# Binding a strand edge on a Myxococcus YncE family protein

An exposed β-strand bordered by arginines and lysines poses a mixed chemical problem. Its backbone offers hydrogen bonds, its nonpolar neighbors offer packing, and the long basic side chains offer both charge and hydrocarbon surface. This site belongs to a YncE family protein from Myxococcus, and the binder was a 92-residue minibinder. Every structure and binding effect described here is a computational prediction, not a measurement.

Target sequence: MDPRFSARGPGMSAVGPAGIALAPDGSTLVINTFGPGRLFVIRPGTRGQGPSVREVSLPRRLENPDGMRFAPDGRLLLVEGATRSGDGRLVRIDVLGKSRGAKVLEVLASGMESPVNLTVSDEGTVWVTEARLRDRILRGPEAALPQVFWVASLPLPR

Starting binder: MRIRITVFIPADISERELRRILRELRRLGYRVSMPHRTYYDDGRRVVQVEKEFTDVELSQHRDIVEDVIDEVADVLGDDVEFLMEVEILPPN

Predicted complex (target, then binder):
């Protein structure tokens, strides 16, 4: 196992890879680590070579990245659970690009309650599950589970 | 609509070049603030700018965001290796 993906690696947050997404090419993968919040692009190997792994340069560490999905335009969408801050976010990053887009992290929505996963429709609607699990994550199993959780939707900006 | 851009600039940027960037952003009407909580282990400098747009139709939002990104990137120029975080915020 590549130590960059191991739960035993630096940070020892007890959570290794939390999210995974398959790029539109059907073979490139992106994974994240929940803490510390990093992203890695994994490309399949070519003849005689194994798969390659590249860490994505980010303007900041992601705060507990979780679910991820590629939008139809090839940009990556992900949610940040934001355990410490409580400010859950939906962000977009052009992780496969080599242009200015690869330098930009867009925050598409904030103030979400423990977002954990998302999907995007062919029509460009993003649906996000807000699990509201912050107390459980911070205080452990003694914390009460919420009676209600949310599914948020928003149009995906171009 | 209010757009906040946080720009991460190489640690070895000269003070002269940094002053030029800040002056140009202010001249273009951005409110420039120093970051309060954003540090990277590699020592990059952080510049945060905001600009508020009033009476903007929802259909115009993406064009405005792209114009702001382009404008800020142009001030930084091709010689500065930067990364940015873009936030769309409600008006104050």
């Amino acid at each position: 196992m590549d130590p960059r993906f191991s739960a035993r690696g630096p940070g020892m947050s007890a959570v290794g890879p939390a999210g995974i997404a398959l790029a539109p090419d059907g073979s490139t993968l992106v994974i994240n680590t929940f803490g510390p919040g990093r992203l890695f692009v994994i490309r399949p190997g070519t003849r005689g070579q194994g798969p390659s792994v590249r860490e994505v340069s980010l303007p900041r560490r992601l705060e507990n990245p979780d679910g991820m999905r590629f939008a139809p335009d090839g940009r990556l969408l992900l949610v940040e659970g934001a355990t410490r801050s409580g400010d859950g976010r939906l962000v977009r990053i052009d992780v496969l690009g080599k242009s200015r887009g690869a330098k930009v992290l867009e925050v598409l929505a904030s103030g979400m309650e423990s977002p954990v996963n998302l999907t995007v429709s062919d029509e460009g609607t993003v649906w996000v599950t807000e699990a509201r699990l912050r107390d459980r994550i911070l205080r452990g199993p003694e914390a009460a589970l919420p009676q209600v959780f949310w599914v948020a939707s928003l149009p995906l900006p171009r | 609509m209010r757009i906040r851009i946080t720009v991460f600039i190489p640690a070895d940027i000269s003070e002269r070049e940094l002053r030029r960037i800040l002056r140009e952003l202010r001249r273009l009407g951005y409110r420039v603030s120093m970051p309060h909580r954003t540090y990277y282990d590699d020592g990059r400098r952080v510049v945060q700018v905001e600009k508020e747009f009033t009476d903007v139709e929802l259909s115009q939002h993406r064009d405005i965001v792209e114009d702001v990104i382009d404008e800020v990137a142009d001030v930084l120029g091709d010689d500065v290796e930067f990364l940015m975080e873009v936030e769309i915020l409600p008006p104050n």

At the start, binder strand 5 paired with target K103, L105 and V107, while binder helix 2 lay against target R100, E106, P157 and R158. Each variant was built from and compared with the incumbent, the best design up to that point.

## F8W and R44Q

Taken as a pair, F8W and R44Q were predicted to bind far less tightly than the incumbent. Binder F8, in strand 1, had packed against target P59, and R44, in strand 4, had hydrogen-bonded to the backbone of target L58. The variant could not be placed reliably. Tryptophan may have crowded the proline, or glutamine may have lacked the reach.

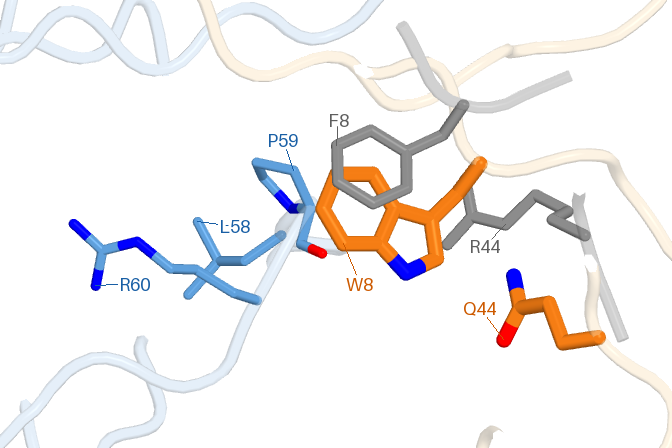
F8W and R44Q near target L58, P59 and R60, with old side chains gray, new ones orange and target residues blue. In every panel, a dashed line is a polar contact in that particular model; the discussion ignores those that don't recur across predictions.

## R44I and F82P

With R44I and F82P included, the binder was expected to underperform the incumbent badly. No dependable complex emerged. Isoleucine cannot donate binder R44's side-chain hydrogen bond. Proline removed the ring that lay against target K103 and, lacking a backbone NH, may also have distorted strand 5.

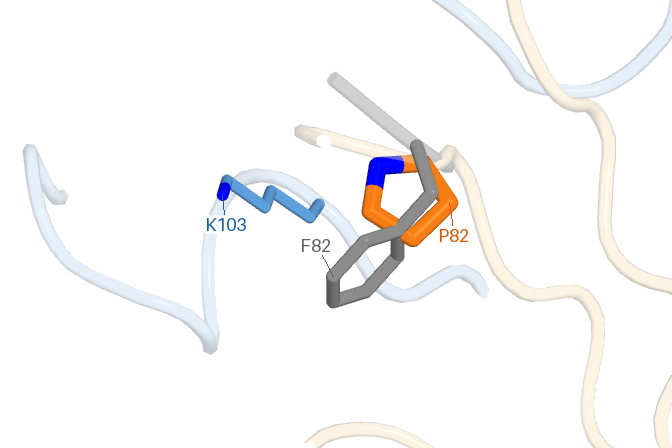
F82P beside target K103, with the variant laid onto the earlier pose.

## F8D and D70Y

Set against the incumbent, the F8D/D70Y variant was a much weaker predicted binder. Its position on the target was uncertain. Aspartate is a poor replacement for a ring packed against target P59, and tyrosine cannot keep the salt bridge from binder D70, in helix 2, to target R100. Either loss could have mattered.

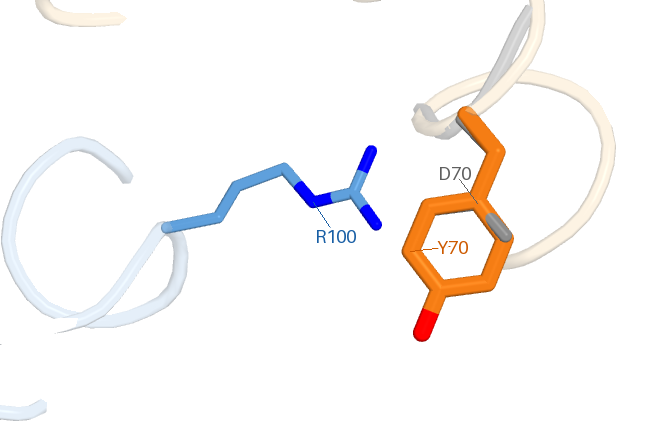
D70Y beside target R100, overlaid on the earlier pose.

## Y39M and R62I

Y39M with R62I left computed affinity greatly diminished. Binder Y39, in strand 3, had no consistent target contact. Binder R62, in helix 2, had bridged to target E106, packed against P157 and R158, and hydrogen-bonded to the R158 backbone, despite nearby like charges at R75 and R92. Losing that network may explain why the variant found no clear placement, though Y39M could have affected the fold.

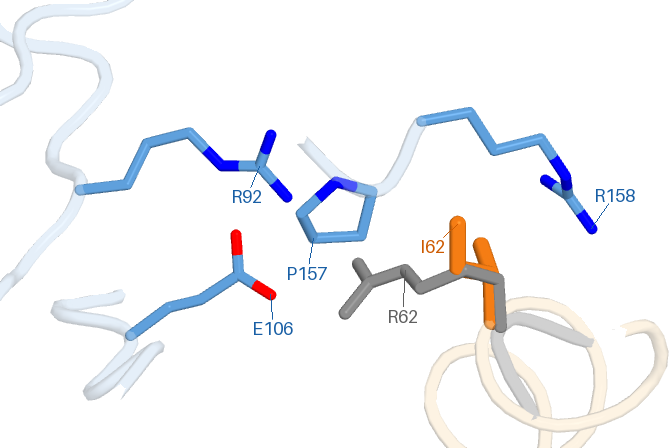
R62I among target R92, E106, P157 and R158, overlaid on the earlier pose.

## Y40W and R44Y

For the Y40W/R44Y variant, predicted affinity declined steeply. Binder Y40, in a loop, had rested on target R60, close to where binder R44 held the target backbone. The bulky replacement rings may have fitted this corner poorly, but there was no trustworthy complex to inspect.

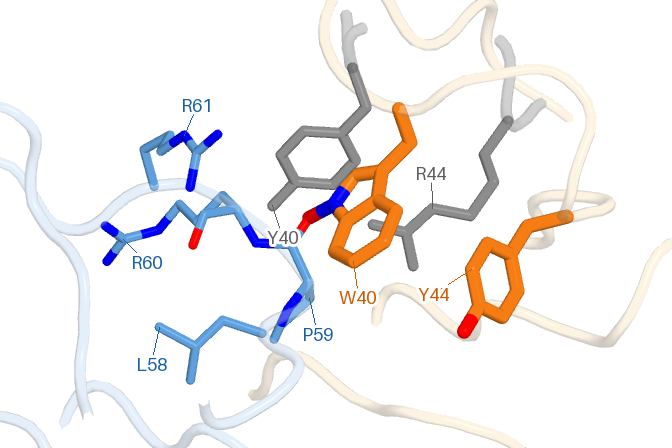
Y40W and R44Y near target L58, P59, R60 and R61.

## E85R and V86A

For the E85R/V86A variant, the modelled strength of binding shrank. In strand 5, binder E85 had formed a salt bridge with target R60 and packed against L105 and V107, while V86 paired with their backbones and touched V104 and E106. The new arrangement was unresolved. Charge reversal probably introduced repulsion, and alanine offers less packing and strand propensity than valine.

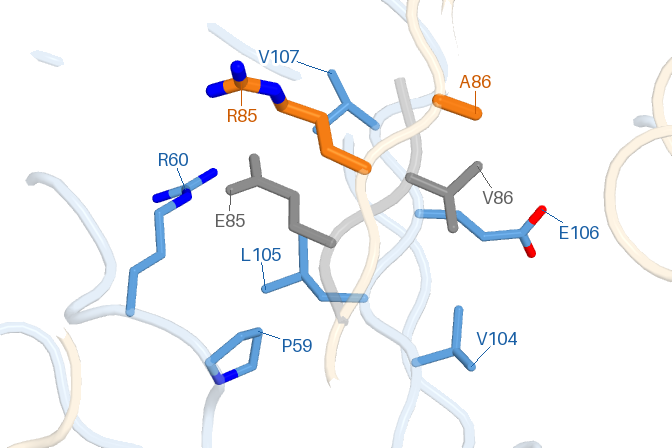
E85R and V86A near target R60 and V104 through V107, overlaid on the earlier pose.

## R62K and E87S

Taken together, R62K and E87S were predicted to bind much less tightly than the incumbent. No reliable binding mode appeared. Lysine kept the charge at binder position 62 but lacked the guanidinium group suited to engaging both target E106 and the R158 backbone. Serine, in strand 5, offered less surface than E87 had presented to target V107.

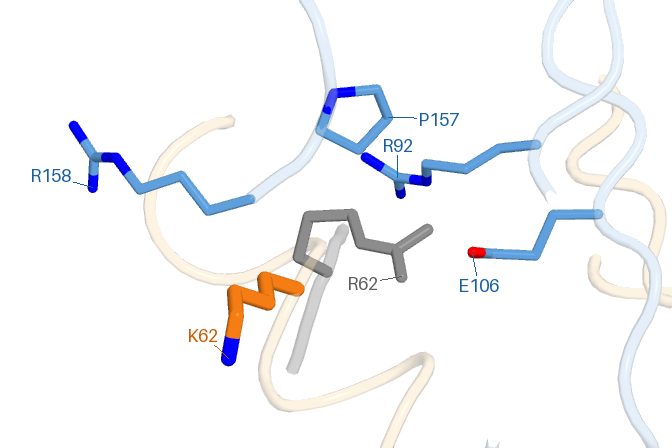
R62K among target R92, E106, P157 and R158.

## F82W and I88L

With F82W and I88L included, the binder was expected to outbind the incumbent. Binder F82 had packed only against target K103, whereas the larger indole also reached V104, although binder V86 lost its contact there. Further along strand 5, I88 had only grazed target V107, and L88 made no lasting contact. The wider aromatic surface was a plausible cause, but it was not tested separately. Both substitutions entered the new incumbent.

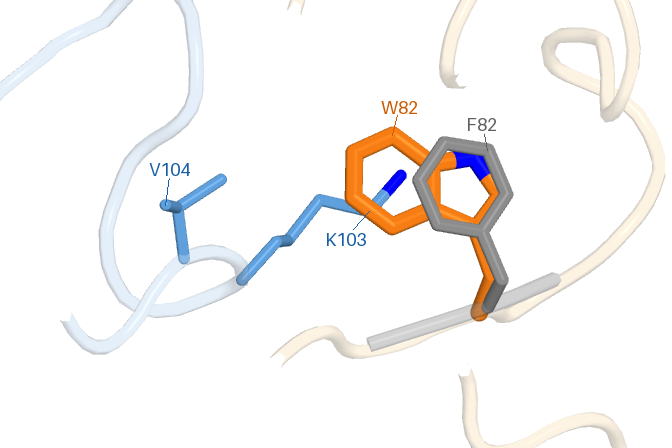
F82W against target K103 and V104.

## W82F and E85I

Compared with this incumbent, the W82F/E85I variant was a far weaker predicted binder, and it docked differently. Binder F82 now paired with the backbone of target Q147 and F149 and touched V148, while I85 lay against target W127. Giving up the indole and E85's salt bridges to target R60 and R89 may have left too little holding the original site.

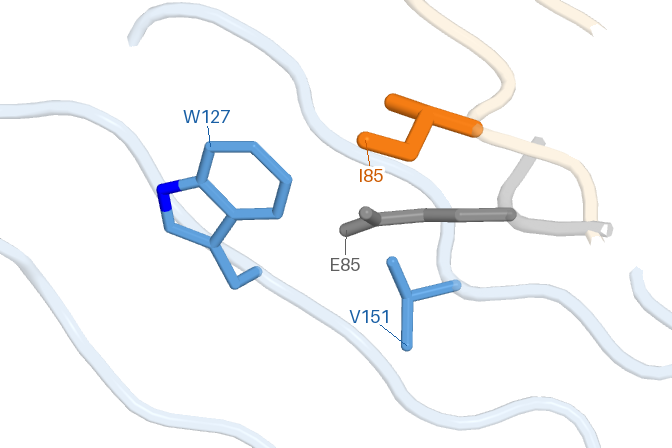
E85I near target W127 and V151, with the old binder laid onto the new pose.

## V75A and W82F

V75A with W82F left computed affinity sharply diminished. Binder position 75, in helix 2, had no stable target contact before or after. F82 only brushed target K103, where W82 had covered K103 and V104. Binder Y40 gained packing on target R61, and binder E66 was no longer close to target E106. The result supported a role for tryptophan, although V75A might have loosened the binder's fold.

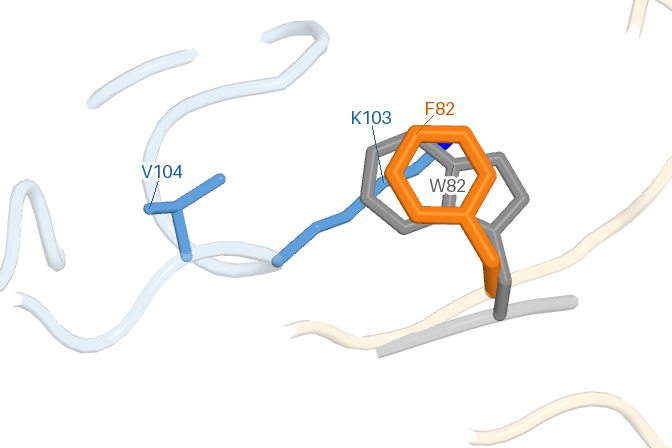
W82F beside target K103 and V104.

## R62K and E85I

For the R62K/E85I variant, predicted affinity fell a long way. The complex was poorly defined. Lysine may again have been an inadequate substitute in binder R62's network, and isoleucine could not bridge to target R60 or R89. Both substitutions had appeared with other partners, but never alone.

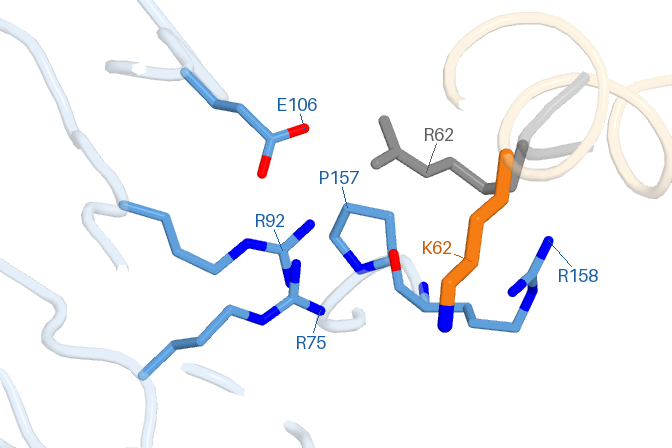
R62K among target R75, R92, E106, P157 and R158, overlaid on the earlier pose.

## Y40N and M84A

For the Y40N/M84A variant, modelled binding strength shrank greatly. Binder M84, in strand 5, had paired with the backbone of target K103 and L105 and packed against V104. Alanine could in principle keep those hydrogen bonds, but little of the packing, and asparagine removed the ring resting on target R60. The lost surface may be why no convincing complex formed.

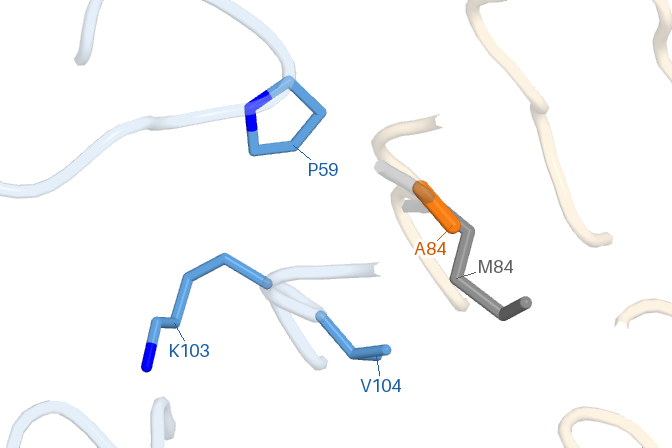
M84A near target P59, K103 and V104.

## A11T and L83D

Taken together, A11T and L83D were predicted to bind far more tightly than the incumbent. Binder position 11, in a loop, had no persistent target contact in either form. L83, in strand 5, had packed against target S57, L58, P59 and K103. Aspartate kept the P59 contact and formed a salt bridge with K103.

The binder also shifted. Its Y39 and Y40 gained packing on target P59 and R61, respectively, and its D41 approached the like-charged target E55. Binder R62 lost its contacts with target E106 and P157, and binder D63 its bridge to target R158. The new ion pair plausibly helped, but its effect could not be separated from the shift or from A11T. Both substitutions were carried forward.

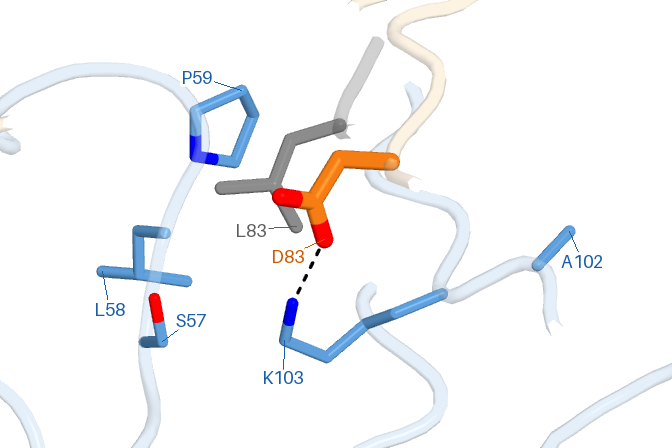
L83D among target S57, L58, P59, A102 and K103.

## D74E and M84D

With D74E and M84D included, the binder was expected to fall far short of the incumbent. Its placement was unreliable. Glutamate kept the charge with which binder D74, in helix 2, had bridged to target R100, but lengthened the side chain. Aspartate at binder position 84 seemed the likelier problem, since it favors strands poorly and replaced nonpolar packing on target V104 with a charge.

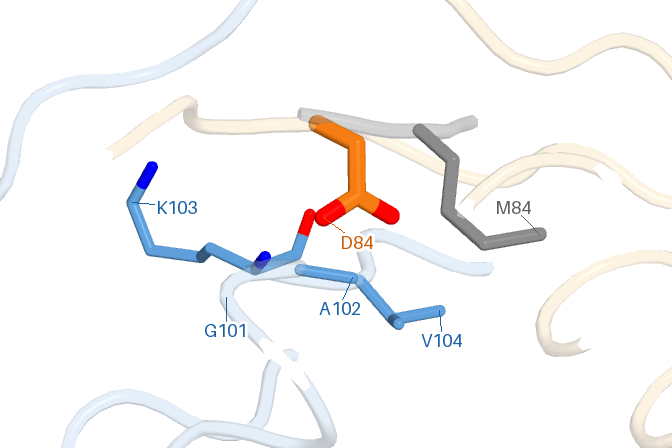
M84D near target G101, A102, K103 and V104, overlaid on the earlier pose.

## A73G and V86T

Set against the incumbent, the A73G/V86T variant was a much weaker predicted binder. No firm binding geometry emerged. Glycine removed the methyl group that binder A73 had placed against target R100 and may have destabilized helix 2. Threonine matched binder V86 in shape but added a hydroxyl where that residue packed against target E106.

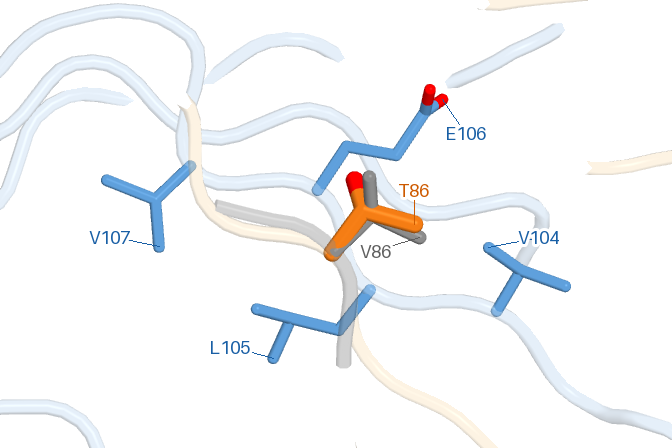
V86T near target V104, L105, E106 and V107, overlaid on the earlier pose.

## The final design

The best design carried A11T, F82W, L83D and I88L. It was predicted to bind far better than the start, with a confidently modelled interface.

Final binder: MRIRITVFIPTDISERELRRILRELRRLGYRVSMPHRTYYDDGRRVVQVEKEFTDVELSQHRDIVEDVIDEVADVLGDDVEWDMEVELLPPN

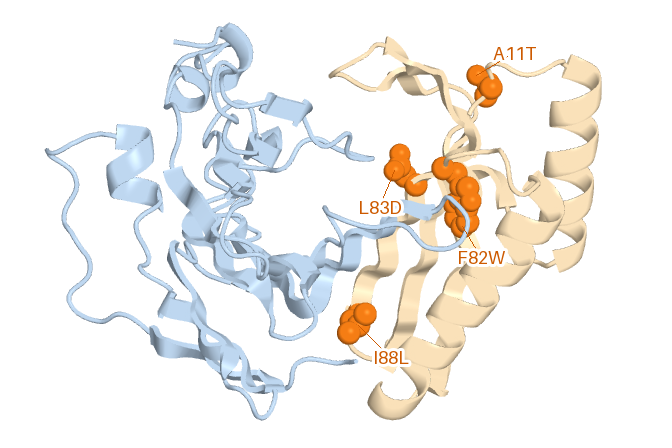
The whole final complex, with the target pale blue, the binder pale orange and side chains differing from the start as orange spheres.

## What this target wants from a binder

The predictions favored an intact edge strand, with binder positions 82, 84, 86 and 88 hydrogen-bonded to the target backbone from G101 to V107. They favored tryptophan at 82, which finally lay against target G101 and A102 and hydrogen-bonded to the R100 backbone, and nonpolar side chains at 84 and 86. Acidic residues at 83 and 85 complemented target K103 and R60.

Around that strand, the favored design surrounded target R100 with binder D70, D74 and D78 and packed A73 against it. It kept aromatic binder residues 8, 39 and 40 over target P59 through R61, and binder R44 and R62 hydrogen-bonded to target S57 and the R158 backbone, respectively.

The predictions disfavored variants that put proline in the pairing strand, shrank or polarized its nonpolar side chains, removed acids facing target arginines, or replaced binder R44 or R62. Because the substitutions came in pairs, each single-position preference remains an inference.